Designing a minibinder for a cellobiose-specific IIA protein

How does a small protein grip a helical surface where oily side chains alternate with serines, a glycine and scattered charges? Nonpolar groups favor burial, while polar groups need new partners for the water they give up. That is the problem at this site on the PTS system cellobiose-specific IIA component from Bacillota.

Target sequence: MKDLELISFQIISAVGSARSLYIEAIQEAKNKNFKRAKSLVEEGSSQFIEGHRAHTKLIQEEANINDISINLLLVHAEDQLMSVDTFKIIAEEFIEIYEKLDYKEIL

Starting minibinder, 70 residues: MTKKEKVEELKKLYKIIIAKREKLSYPIEAGKLFEEGVEILEAVDENSSDEELDEAIRRAKIIISKLDNL

The two are predicted to dock like this:
């Protein structure tokens, strides 16, 4: 049996890193560093994929064993995974908004 | 401490590391420290030597100290 706590730590690590990168991307876009902002979103998406892969392993283990205990660490990992996708969407929207504001020069 | 108890202590330290990163609002440097912590936890289990487990616990405590200084 795989160590459920280790898988949970791996999910939390990867999606937390993705969240950090998305938050920083918004700040870079606010400062008109759009190339860096987009690069940070791409790096964040790579970290999110790592977290999703770890989560997929957990689901595959549940399907094979059908006996997974729920604990607070697993619940935290799940809530972090669900929330980080929202941070990606928000970061992409803010990059677009700041680009449009910068392009639309107002007299 | 038994090897099982050392593994449980290590996991307890990593739950503390989780809470500290959240309180810092996810700075990138804290994320790097967290990744180091996961790598330490991946490298040991109840079959590891006492020396390996003691070193893992020591390294986890260093990560906590570094997070406290961010």
């Amino acid at each position: 049996m795989k160590d459920l706590e280790l898988i949970s730590f791996q999910i939390i690590s990867a999606v937390g890193s993705a969240r950090s990168l998305y938050i920083e991307a918004i700040q870079e876009a606010k400062n008109k560093n759009f190339k860096r902002a987009k690069s940070l979103v791409e790096e964040g998406s790579s970290q999110f994929i790592e977290g999703h892969r770890a989560h997929t392993k957990l689901i595959q283990e549940e399907a094979n064993i059908n006996d997974i205990s729920i604990n607070l660490l697993l619940v935290h990992a799940e809530d972090q995974l669900m929330s980080v996708d929202t941070f990606k969407i928000i970061a992409e929207e803010f990059i677009e908004i700041y680009e449009k504001l910068d392009y639309k020069e107002i007299l | 401490m038994t090897k099982k108890e050392k593994v449980e202590e290590l996991k307890k330290l990593y739950k503390i590391i989780i809470a500290k990163r959240e309180k810092l609002s996810y700075p990138i440097e804290a994320g790097k420290l967290f990744e180091e912590g996961v790598e330490i936890l991946e490298a040991v289990d109840e079959n590891s030597s006492d020396e390996e487990l003691d070193e893992a616990i020591r390294r986890a405590k260093i990560i906590i100290s570094k997070l406290d200084n961010l």

All structures and effects on binding here are computed, not measured. Each mutant is ranked against the parent, meaning the best design so far.

What does R21T do in the binder's first helix? Prediction: it underperforms in silico. The arginine hydrogen-bonds to the backbone of target I12 and rests against target G16. The threonine mutant has no reliable placement, so the cause is hard to pin down.

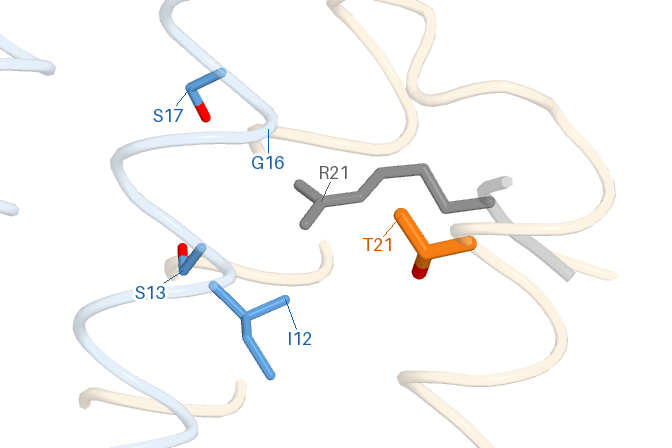
R21T near target I12 and G16, with the old side chain gray, the new one orange and target residues blue. Only one of the repeated predictions is pictured each time, with dashes for its possible hydrogen bonds; the text goes by what most predictions agree on, which may be fewer bonds.

What about R21H? Prediction: this mutant scores below the parent. A compact ring replaces the flexible chain that reaches target I12 and G16, and the binding geometry becomes uncertain. Side-chain shape may matter here.

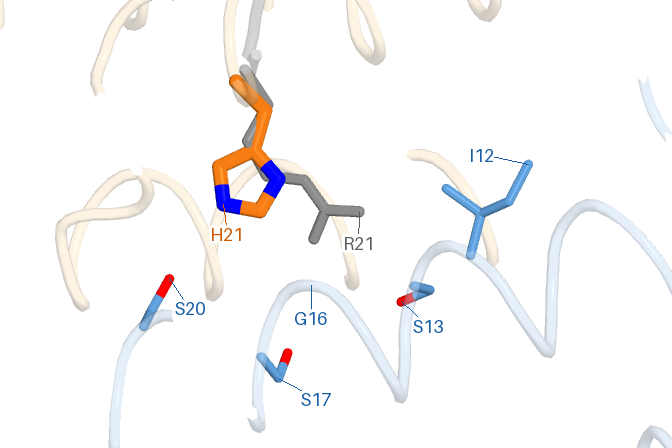
R21H beside target I12, G16 and S20.

How does G31T fare in the second helix? Prediction: the effect is neutral, and the parent stays. Glycine only grazes target S17, whereas threonine sits against S17 and S20 and hydrogen-bonds to S20. The cost of fitting a branched side chain may offset that bond.

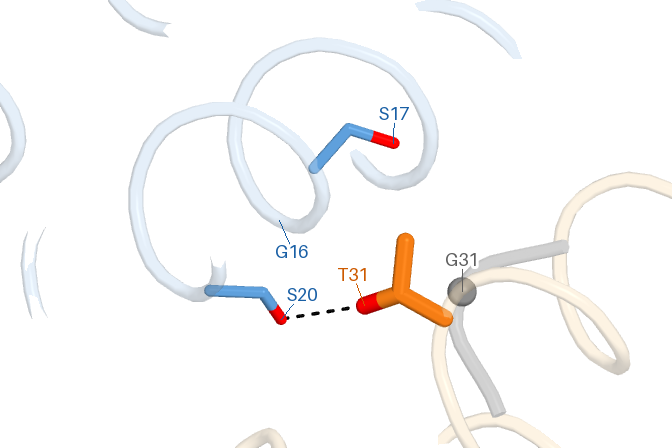
G31T with target G16, S17 and S20.

What follows from E22M in the first helix? Prediction: the mutant is inferior by the score. Glutamate leans on target H76 and hydrogen-bonds to it. Methionine is a poor hydrogen-bond partner, which may be why no dependable complex emerges.

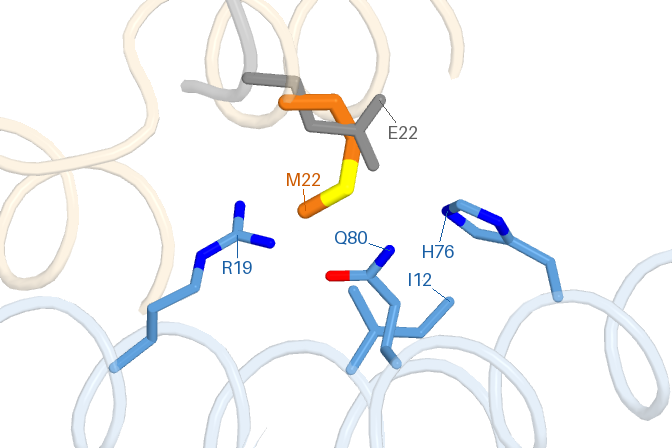
E22M near target R19, H76 and Q80.

Where does F34L, in the second helix, rank? Prediction: it outperforms the parent in silico and is carried forward. Phenylalanine lies against target I12 and S13, while leucine just brushes S13, and binder L41 loses touch with target L6. These thinner contacts do not explain the gain.

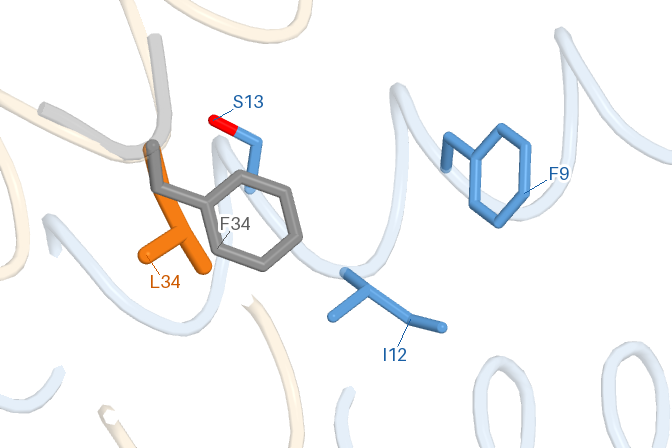
F34L beside target F9, I12 and S13.

What happens with Y14A in the first helix? Prediction: the effect is strongly negative. Tyrosine rests on target F9, and with alanine the binder cannot be placed with confidence. A lone methyl group probably covers too little of that aromatic ring.

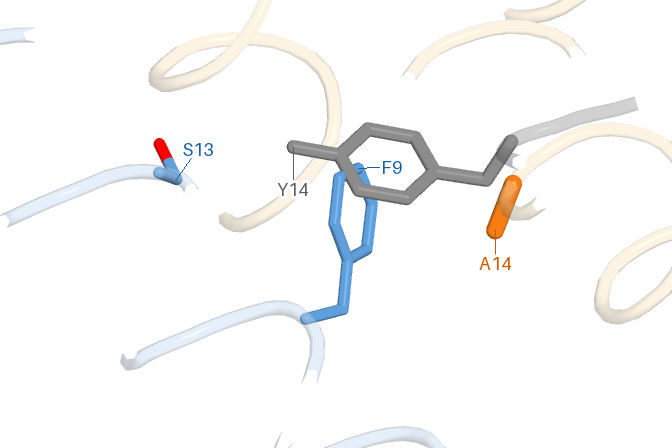
Y14A with target F9 and S13.

How does the charge reversal R21E compare? Prediction: it scores about level with the parent and is not kept. Glutamate lacks the bond to the target I12 backbone and only skims G16 and S20. Binder Y26 loses its bond to target Q80 but meets I23, while binder L34 and V38 settle against target S13. These shifts may compensate, and arginine's bond appears dispensable.

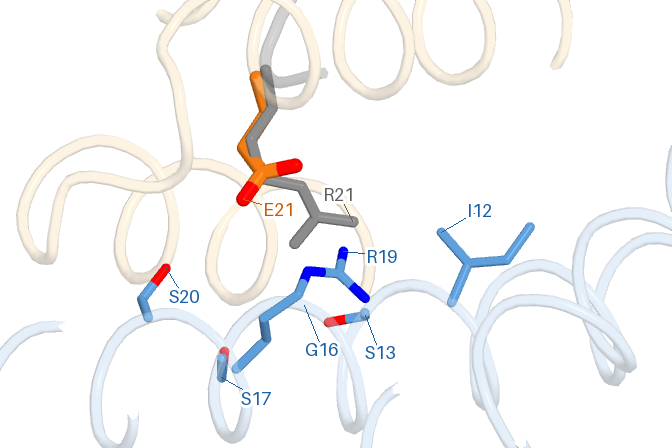
R21E near target I12, G16 and S20.

What does Y14M do? Prediction: it is superior by the score and becomes the parent, with F34L retained. Methionine contacts target F9 as tyrosine does. Binder L34 and L41 gain contact with target S13 and L6, respectively, although binder E35 loses its bond to target S17. A flexible nonpolar chain may cover F9 while letting the helices settle.

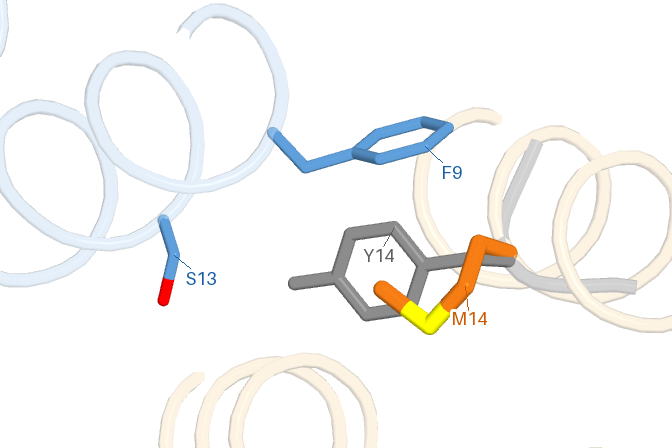
Y14M beside target F9 and S13.

What about P27V, in the loop between the first and second helices? Prediction: it scores far below the parent. Proline hardly reaches target S20, yet the valine mutant has no trustworthy pose. Proline's constrained backbone may hold the neighboring binder residues Y26 and I28 in position.

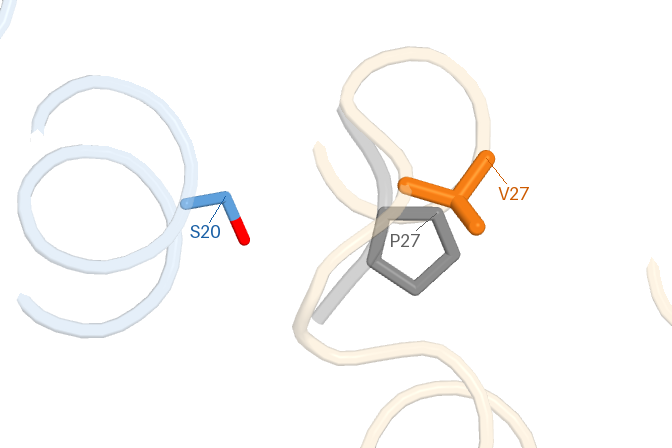
P27V with target S20.

How does L34H fare? Prediction: the effect is negative. Leucine contacts target S13, and histidine adds I12. Binder R21 trades its bond to the target I12 backbone for bonds to the G16 backbone and S17, and binder E35 regains S17. Despite these additions, a polar ring may suit this spot less than leucine does.

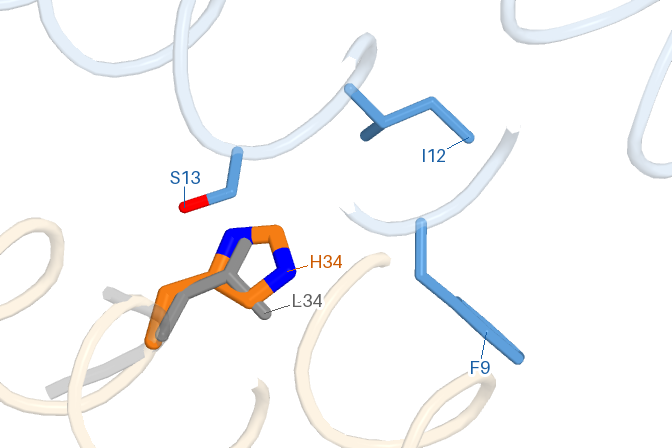
L34H near target F9, I12 and S13.

What comes of K11E in the first helix? Prediction: the mutant underperforms in silico. Lysine forms salt bridges with target D3 and E5. Glutamate keeps the contact with target F9 but puts a negative charge near E5, probably turning attraction into repulsion.

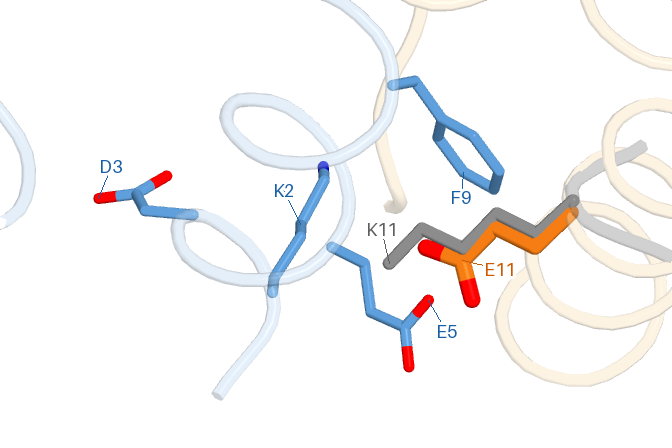
K11E beside target D3, E5 and F9.

Where does G31S rank? Prediction: it scores above the parent and is carried forward with Y14M and F34L. Where glycine scarcely meets target S17, serine nestles against it and hydrogen-bonds to target S20 and the G16 backbone. Binder E35 also recovers its bond to S17. Serine seems to supply a useful hydroxyl without threonine's extra bulk.

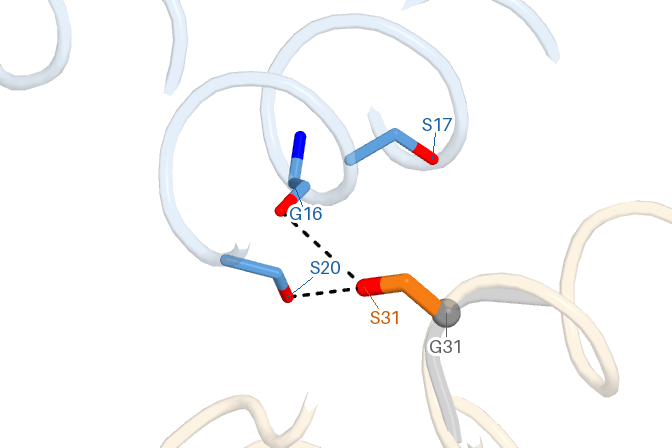
G31S with target G16, S17 and S20.

And S31E at the same position? Prediction: it is far inferior by the score. Glutamate touches target G16 but makes none of serine's hydrogen bonds. Binder Y26 loses its bond to target Q80, and binder R21 ends up near the like charge of target R19. The space is probably too tight for a long, charged side chain.

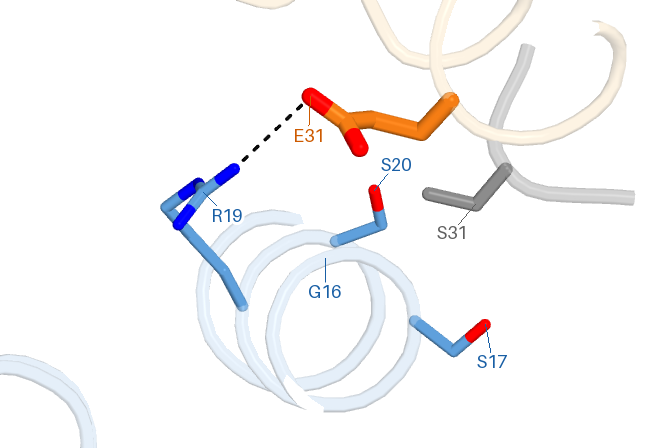
S31E near target G16, S17, R19 and S20.

What does L34E do? Prediction: it scores below the parent. Both side chains contact target S13, but in the mutant binder S31 loses its bond to the target G16 backbone. Together with histidine, this suggests that polar groups are costly at position 34.

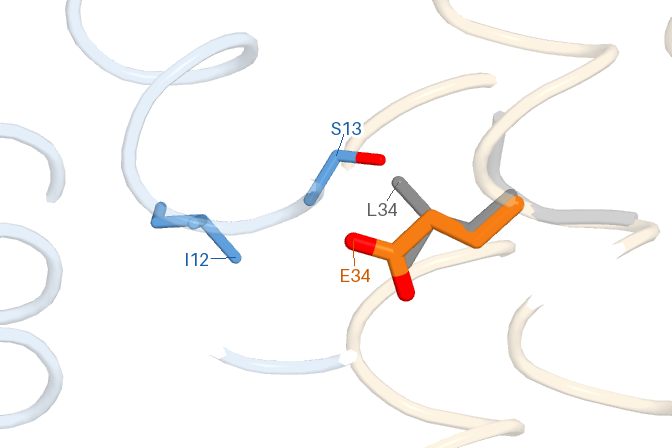
L34E beside target I12 and S13.

How does I28L, early in the second helix, compare? Prediction: it roughly ties in silico, so isoleucine stays. Leucine keeps the contacts with target S20 and L21 but drops E24, and binder Y26 and E42 lose some packing. Either nonpolar shape seems acceptable.

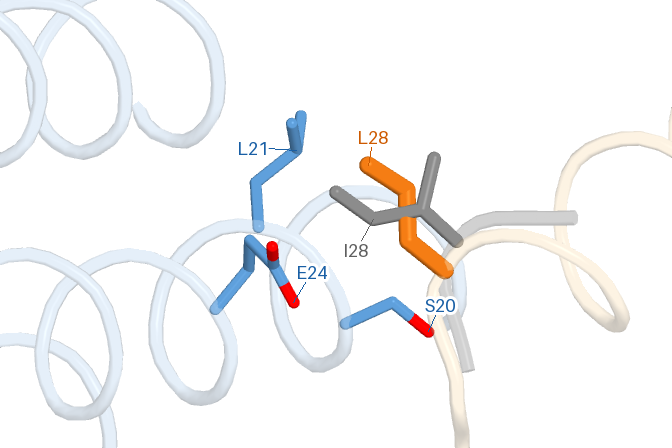
I28L with target S20, L21 and E24.

What about E42N, farther along that helix? Prediction: the score is essentially unchanged, and the parent stays. Like glutamate, asparagine lies against target L6 and hydrogen-bonds to target Q10, so the charge appears unnecessary.

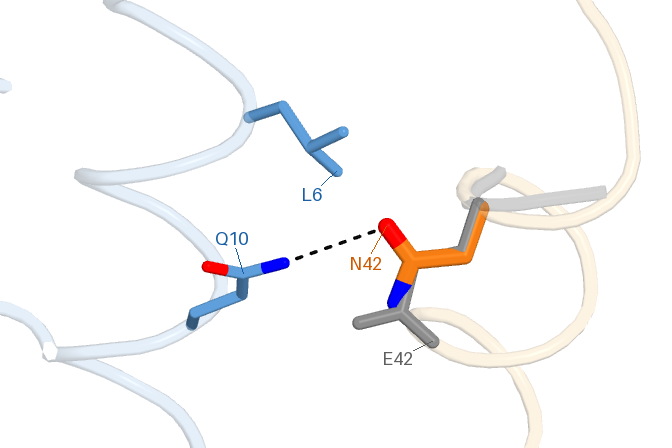
E42N beside target L6 and Q10.

The best design overall carries Y14M, G31S and F34L. It scores far above the start, and its interface is predicted with confidence.

Final sequence: MTKKEKVEELKKLMKIIIAKREKLSYPIEASKLLEEGVEILEAVDENSSDEELDEAIRRAKIIISKLDNL

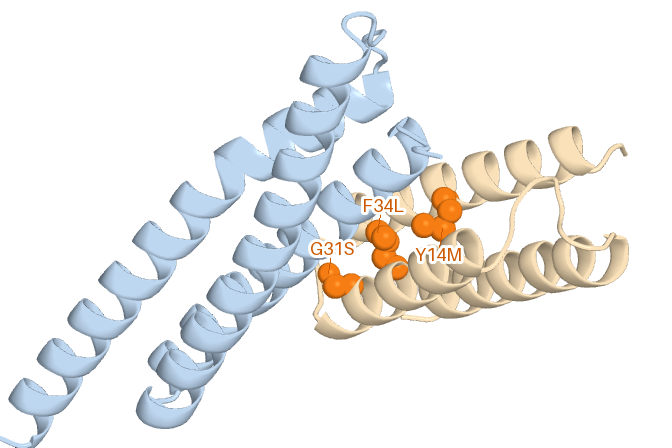
The whole final complex, with the target pale blue, the binder pale orange and the side chains changed by Y14M, G31S and F34L as orange spheres.

So what does this target want from a binder? The predictions favor nonpolar cover around target L6, F9 and I12, supplied by binder M14, I18, V38 and L41. At position 14, methionine ranks above tyrosine and alanine far below it. Nearby, binder K11 and K15 pair with the target's acidic patch at D3 and E5, and reversing the charge at 11 is disfavored.

Against target G16, S17 and S20, the predictions favor a small hydroxyl at binder position 31: serine helps, threonine is neutral and glutamate is very costly. Opposite target S13, leucine at 34 is preferred to phenylalanine, histidine or glutamate. They also favor keeping binder E22 as a partner for target H76, and binder P27 in the loop that presents Y26 to target S20 and Q80. Binder position 21 accepts arginine or glutamate more readily than threonine or histidine, while 28 and 42 tolerate substitutes that preserve their main contacts. Across these models, matching each side chain's size and polarity to its surroundings appears to matter more than adding contacts.